Design review of a minibinder against a Phytoplasma NERD domain-containing protein

A loop phenylalanine, set between an arginine and a nearby aspartate, marked the site on this target, a NERD domain-containing protein from Phytoplasma. The starting design, a 79-residue minibinder, met the site with two helices.

Target sequence: MSSLKDKINLIKQNISNICHNVERFSLDFAFLIERGFRSILAVGLNNFFQTSEEFKNTYLFTEPLMNEGYADICIPIHHKKSLYIECKIWTNASIIIEAFYQLITYTSYRTNDDELAIILFRNKHLIKQLKKKTFNEYKEALVEARNDNVRKISNNINEWFSKQKRDKVIKNFNQKNNYEWEFEIINKKTEKQVKVSLFMRHCPVQNYSQCKDCKEMFELKKPKREVCLSCHDKKNKTIK

Starting binder sequence: NRRERVERLIRLFIKFFIRDGGDDFDDDQIDRVAWGLVKFLALNFGLDDDEIKEFVKIFIRLFKEERRRHRRRRRRRRR

A model of the two together, with the target as the first chain:
């Protein structure tokens, strides 16, 4: 049986894997907001629990009603320790502290030393203009745009954390990669240091499809449209 | 079996999603969510293209059933 720390680390690794897979299908999830992401995360974690002997008795619950007052997802790991997960749409780095204090408010009635995971979700439209491209060219351009956004946001987060470290708001900051950080924040009400794992994920909000005739990617403005506007106009001009 | 597990996870997603206020999605949004979820599950269960199409149809049917149940439950609680 793995240690309690090992179990939590395996769950965090699976959160990262689930987020990566959501990014792979970002075109299908382009219109999803925070609640859609929470639902897919909960499903992915339940699948992980069901397929792992170590986690076969592990469950999670969500709190859609405020009468319980808890985070988006709670995973009881041990009778004295739970992992709380909060998902937020990225607006700027200050959302990290807001998500933390929201979680602390909900957990202030608990006596356990719990861990937090904050998942920041970037669902911004792919802002760089993409010329009409084949499917493969579009995929390559999407990867490049995602990588550029990851670098920019990671730098913003690191700069923001440098300020918070100077102001003694956070301690033991460790950037694991451009997507993941670990740190501790002091709960001012309980004076406990709370361990936080931060995940930054990118799901571009773009509604594109491949034209059936020319095979170029086009913006899907109406559902069920199979051809781009140019190809549609050609068919309408040809009387046969 | 594999198909039963996929359907169980679809039902679980729909339950979570509608509880979180996803019952206001239109048919196009439901279709896109169905494809996204089933493709996500296909990575874990090795679903082929025919199975993916089948489970998308199953998702849509189950989503609409759960949405109807959810709306009935809300009406009863408001009485």

Every structure and outcome here was computed, and none was measured in a laboratory. Each candidate was made from, and compared with, the best design up to that point, called the parent sequence.

1. Leu12Val + Phe13Leu + Leu37Pro changed binder residues that touched, respectively, target Asn46, the Ser39/Ile40/Val43 patch and Ile40. Applied to the parent sequence, the set was predicted to disfavor binding and was dropped. No reliable complex emerged. Proline may have disrupted the second helix, though its effect was not isolated.

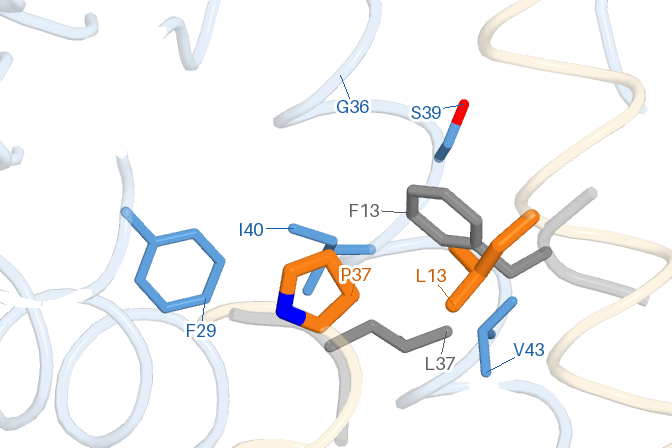
Phe13Leu and Leu37Pro near target Ser39, Ile40 and Val43, with old side chains gray, new ones orange and target residues blue. The close-ups each come from a single predicted structure, whose polar contacts are dashed; the text follows the consensus of the predictions, so the two can differ.

2. Leu9Tyr replaced a first-helix leucine lying against target Val43 and Asn47. There was reason to expect weaker binding, so the parent stayed. The binder could not be placed with confidence, perhaps because an aromatic ring was too bulky beside this target helix.

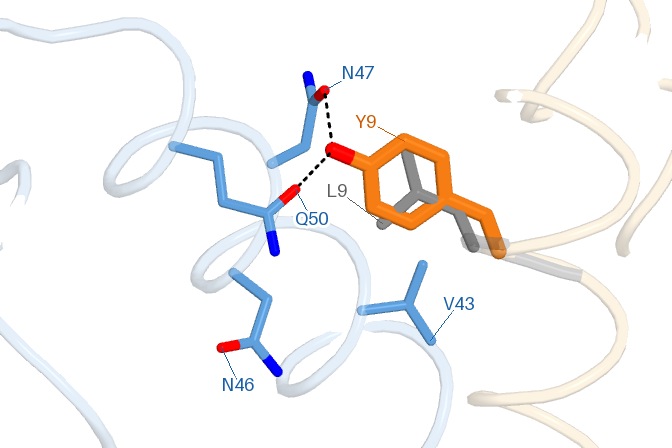
Leu9Tyr near target Val43, Asn46 and Asn47.

3. Phe17Met + Phe25Met + Asp28Leu altered a ring on target Leu32, Gly36 and Ser39, a loop residue grazing target Phe31 and Arg35, and an aspartate on target Pro223. Predicted binding remained comparable, and the parent stayed. Met17 still met target Gly36 and Ser39, while Met25 and Leu28 made no lasting contact. A new backbone hydrogen bond from binder Gly21 to target Arg35 may have offset the losses.

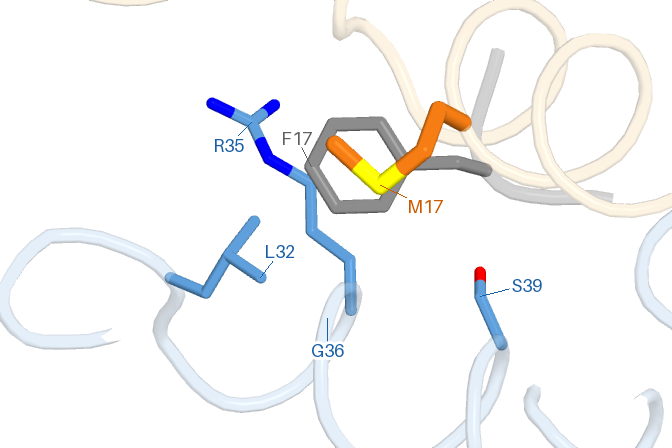
Phe17Met near target Leu32, Gly36 and Ser39.

4. Arg19Asp + Asp20Leu + Phe25Thr changed an arginine hydrogen-bonded to target Thr62, an aspartate salt-bridged to target Arg38, and the loop ring near target Phe31. The combination was computed to disfavor binding and was set aside. With no dependable structure, the contacts offered no explanation.

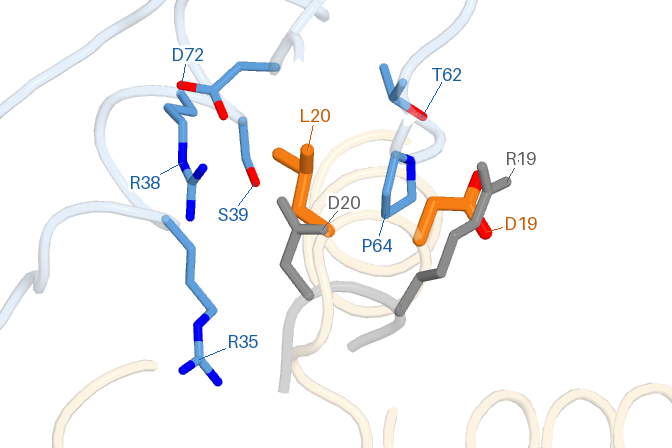
Arg19Asp and Asp20Leu near target Arg35, Arg38 and Thr62.

5. Phe16Met replaced a first-helix ring resting on target Ser39, Ala42, Leu60 and Thr62. Binding was expected to be neither stronger nor weaker, and the parent stayed. Methionine kept these partners except Leu60, while binder Leu9 gained target Asn46 and binder Phe17 lost target Ser39. Position 16 apparently did not require an aromatic ring.

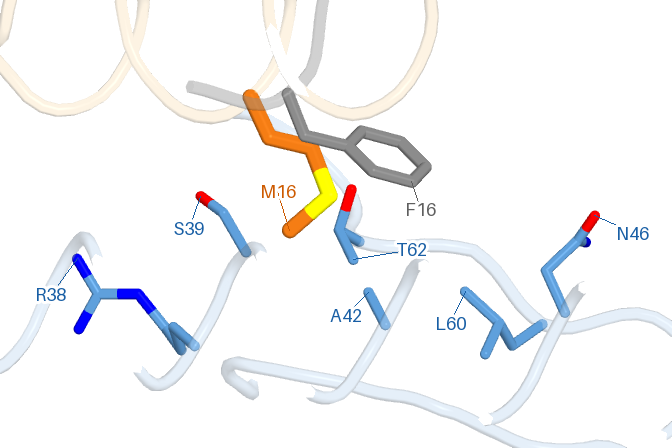
Phe16Met near target Ser39, Ala42, Leu60 and Thr62.

6. Leu9Ala + Phe40His + Leu43Met changed the leucine on target Val43 and Asn47, a second-helix ring on target Ile18, Asn21 and Ile40, and a leucine on target Asn21, Arg24 and Phe25. Predicted binding deteriorated sharply, and the candidate was dropped. Its placement was uncertain; reduced hydrophobic packing on both helices was a plausible cause.

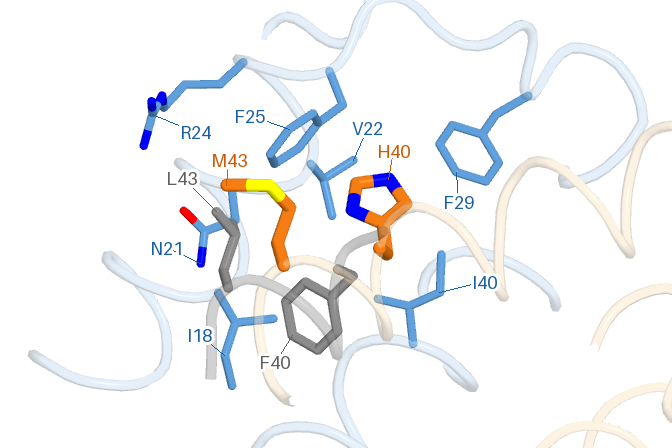
Phe40His and Leu43Met near target Ile18, Asn21, Arg24 and Phe25.

7. Phe40Ile acted alone on the ring touching target Ile18, Asn21 and Ile40. Applied to the parent sequence, it was predicted to favor binding and was carried forward. Isoleucine settled against target Asn21, Val22, Phe25 and Phe29, although binder Arg19 lost target Pro64 and binder Leu43 lost target Asn21. A compact, branched hydrophobe probably fitted better beside the target's rings.

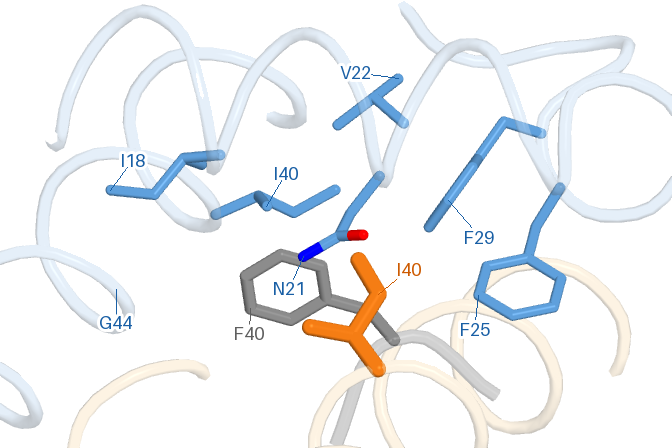
Phe40Ile near target Asn21, Val22, Phe25 and Phe29.

8. Leu9Asn + Arg19Ser + Asp26Asn changed the leucine on target Val43 and Asn47, the arginine bonded to target Thr62, and a loop residue without a steady partner. There was reason to expect stronger binding, and all three entered the parent sequence. Asn9 retained target Val43, Ser19 made no lasting contact, and Asn26 brushed target Pro223. These sparser contacts did not explain the gain.

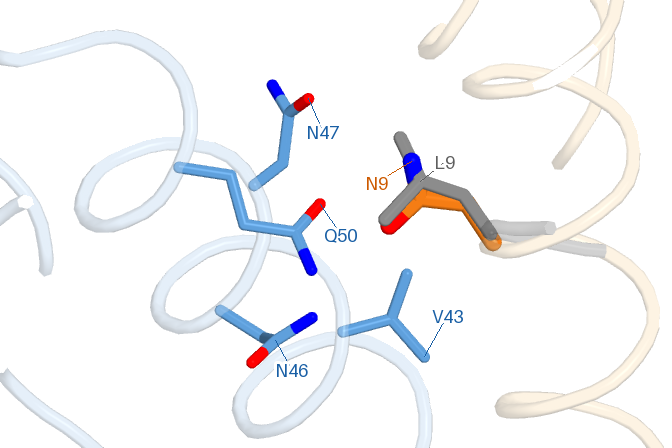
Leu9Asn near target Val43, Asn46, Asn47 and Gln50.

9. Leu12His + Asp20Tyr + Asn44Gln replaced a leucine on target Val43 and Asn46, the aspartate against target Arg35 and Arg38, and an asparagine grazing target Asn47. Modelled binding deteriorated greatly, so the parent stayed. His12 hydrogen-bonded to target Asn46 and Gln50, Tyr20 bonded to the backbone of target Asp72, and Gln44 remained peripheral. The new bonds may not have compensated for lost packing on target Val43 or added bulk at binder position 20.

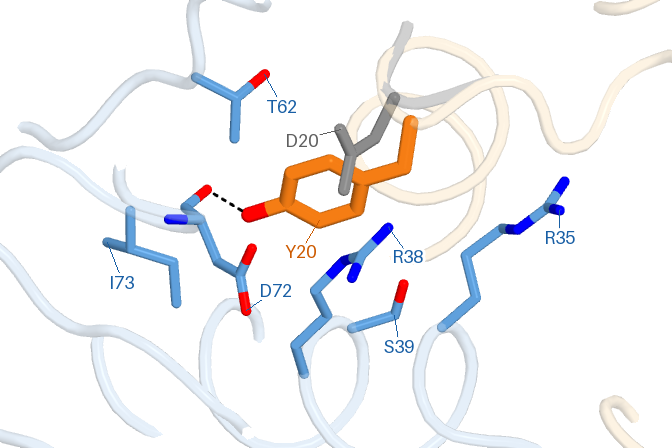
Asp20Tyr near target Arg35, Arg38, Thr62 and Asp72, with the old binder laid onto the new pose.

10. Lys39Arg + Leu43Val changed two second-helix residues on target Phe25; the lysine also paired with target Asp28, and the leucine reached target Arg24. The pair was predicted to disfavor binding strongly and was dropped. Arg39 kept the salt bridge but lost packing against target Asp28, and Val43 no longer reached target Arg24. Shape seemed to matter beyond charge, and valine's poor helix propensity may have contributed.

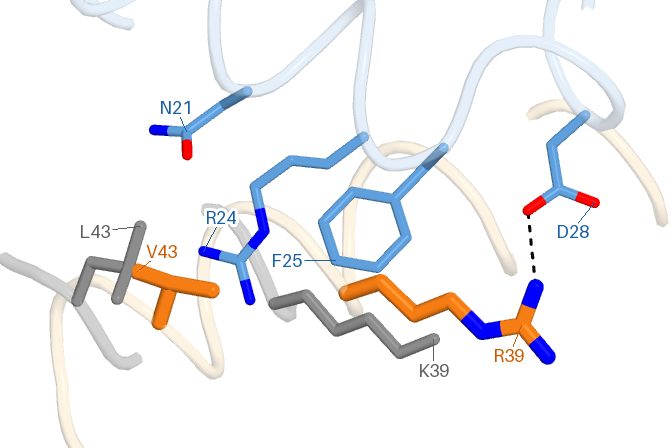
Lys39Arg and Leu43Val near target Arg24, Phe25 and Asp28.

11. Leu12Thr + Val33His + Lys39Tyr altered the leucine on target Val43 and Asn46, a valine skimming target Asp28 and Phe29, and the lysine paired with that aspartate. Much weaker binding was expected, and the parent stayed. No trustworthy arrangement emerged. Tyrosine could not supply the salt bridge, one possible cause among several.

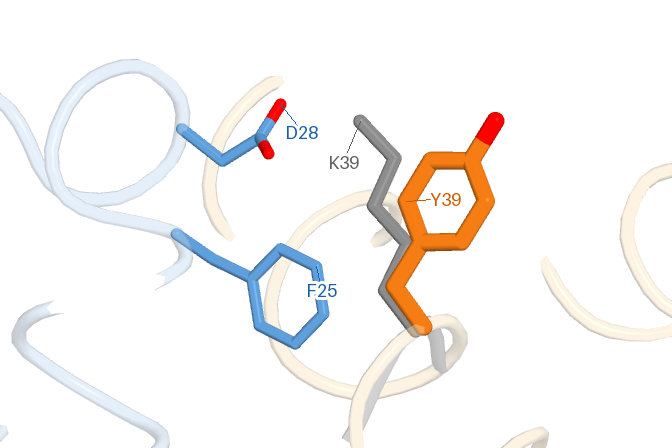
Lys39Tyr near target Phe25 and Asp28, with the variant laid onto the earlier design's pose.

12. Asn9Leu + Leu12Tyr + Ser19Arg changed two residues touching target Val43 and a serine with no steady partner, restoring the starting residues at 9 and 19. Predicted binding deteriorated, and the set was dropped. Leu9 added target Asn46 and Asn47, Tyr12 added target Ala42, and Arg19 grazed target Thr62, while binder Phe16 lost target Val43. Crowding was possible, but the contacts gave no clear cause.

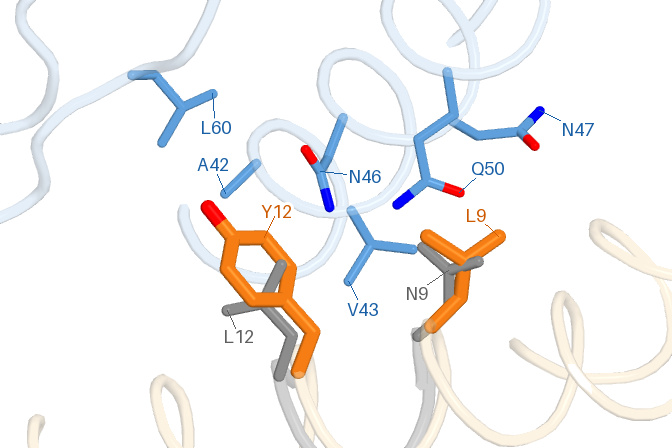
Asn9Leu and Leu12Tyr near target Ala42, Val43, Asn46 and Asn47.

13. Phe17Asp + Leu43Gln replaced the ring on target Arg35 and Gly36 and the leucine on target Arg24 and Phe25. Applied to the parent sequence, they were computed to disfavor binding heavily and were discarded. The complex was poorly defined. Polar groups probably substituted badly for nonpolar packing at one or both sites, despite the nearby arginines.

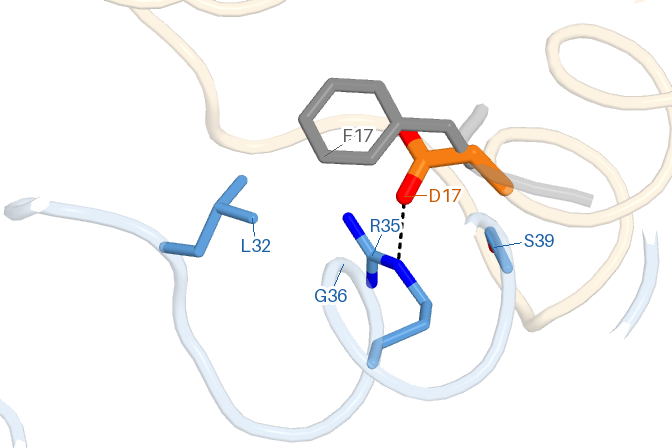
Phe17Asp near target Arg35, Gly36 and Ser39.

14. Asp20Ser + Phe45Asn changed an aspartate that paired with target Arg38 but lay near target Glu63, and a second-helix ring on target Asn47. There was reason to expect stronger binding, and both were kept. Ser20 retained target Arg35, and Asn45 hydrogen-bonded to target Asn47. Binder Asn9 gained a hydrogen bond to target Asn46, and binder Arg5 reached target Gln50 and Thr51. Relief of charge repulsion, better pairing of amides, or both may have outweighed the lost salt bridge.

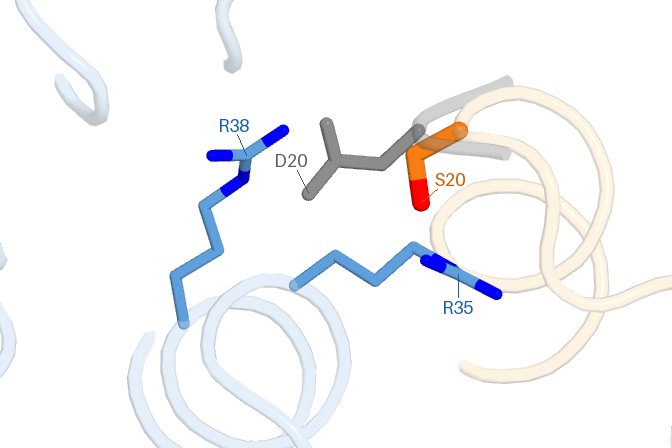
Asp20Ser near target Arg35 and Arg38.

15. Phe16Leu + Phe25Trp + Leu37Met altered the ring on target Ala42, Leu60 and Thr62, the loop residue grazing target Phe31, and a leucine just reaching target Phe29 and Val43. Predicted binding improved, and all three were carried forward. Leu16 rested on target Ser39, Trp25 brushed target Phe31 and Leu32, and Met37 lay against target Ile40 and Val43. Methionine's flexible reach may have helped, although no candidate tested it alone.

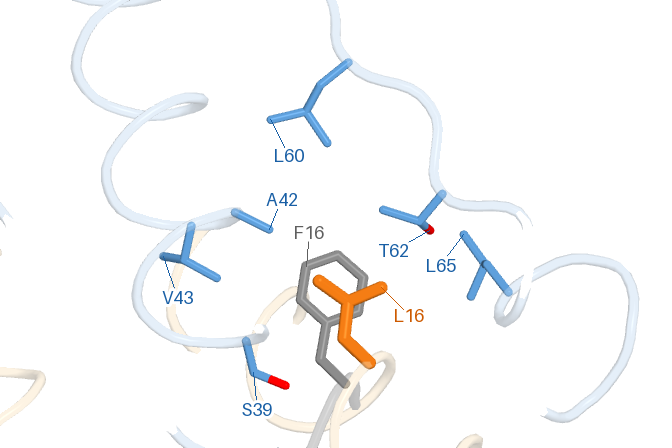
Phe16Leu near target Ser39, Ala42, Leu60 and Thr62.

16. Arg5Gln + Phe17Gly + Lys39Met replaced the arginine on target Gln50 and Thr51, the ring on target Ile33, Arg35 and Gly36, and the lysine on target Phe25 and Asp28. The set was predicted to disfavor binding severely and was dropped. Gln5 kept only target Gln50, Gly17 skimmed target Ser39, and Met39 kept only target Phe25. Binder Gly21 also lost its bond to target Arg35. The missing ring and salt bridge likely outweighed new packing on target Phe31 and Leu32.

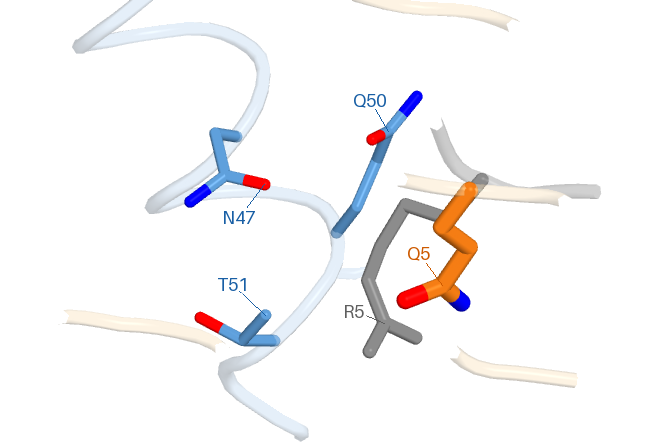
Arg5Gln near target Asn47, Gln50 and Thr51.

17. Phe13Tyr + Arg32Gln + Asn44Asp changed the ring on target Ser39, Ile40 and Val43, an arginine bonded to the backbone of target Leu27, and an asparagine grazing target Asn47 and Thr51. Far weaker binding was expected, and the parent stayed. Gln32 bonded to the backbones of target Leu27 and Asp28, and Asp44 to target Asn47, but Tyr13 retained only target Val43. Binder Leu12, Phe17 and Leu41 also lost packing partners. The hydroxyl may have unsettled a nonpolar patch, though the charge changes could also have been responsible.

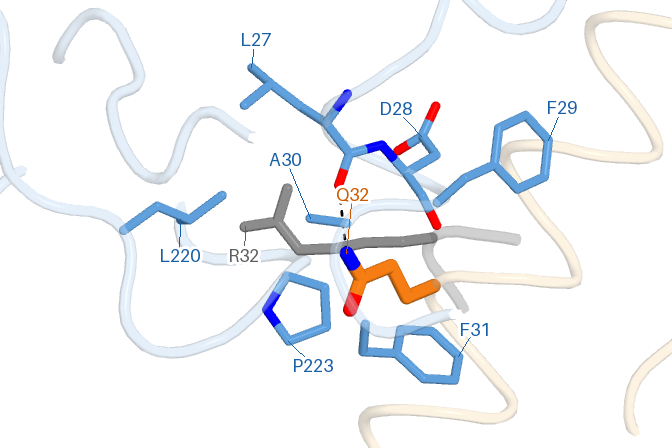
Arg32Gln near target Leu27, Asp28, Phe31 and Pro223.

Candidate 15 was the best design overall, with a confidently modelled interface and far better predicted binding than the start. It carried Leu9Asn + Phe16Leu + Arg19Ser + Asp20Ser + Phe25Trp + Asp26Asn + Leu37Met + Phe40Ile + Phe45Asn.

Final binder sequence: NRRERVERNIRLFIKLFISSGGDDWNDDQIDRVAWGMVKILALNNGLDDDEIKEFVKIFIRLFKEERRRHRRRRRRRRR

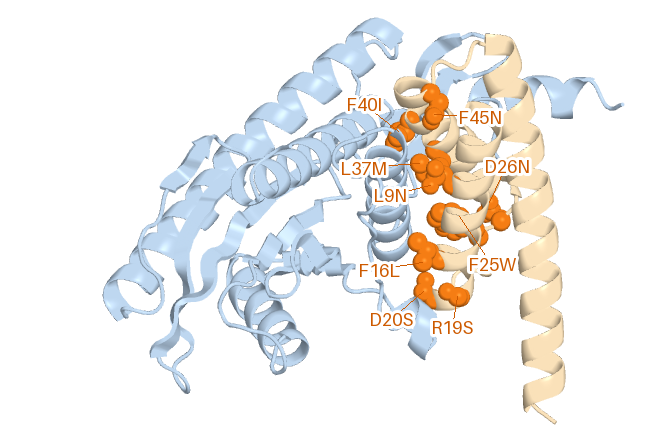
The whole final complex, with the target pale blue, the binder pale orange and side chains that differ from the start as orange spheres.

The predictions favored a nonpolar center: binder Leu12, Phe13 and Met37 around target Val43, with the latter two also on target Ile40, and binder Phe17 over target Gly36. Methionine appeared tolerable at binder position 17, and position 16 needed no ring. Around target Phe25, they favored binder Ile40, the only gain traced to a single mutation, alongside Leu43 and a Lys39 salt bridge to target Asp28. At the edges they favored polar binder residues: Asn9 and Asn45 bonding to target Asn47, Arg5 against target Gln50, Arg32 on the backbone of target Leu27, and a small, neutral Ser20.

The predictions argued against tyrosine at binder position 9. Less certainly, because these mutations came in combinations, they also argued against proline at 37, aspartate or glycine at 17, histidine at 40, and the tested replacements of binder Leu12, Phe13, Lys39 and Leu43, even the conservative ones.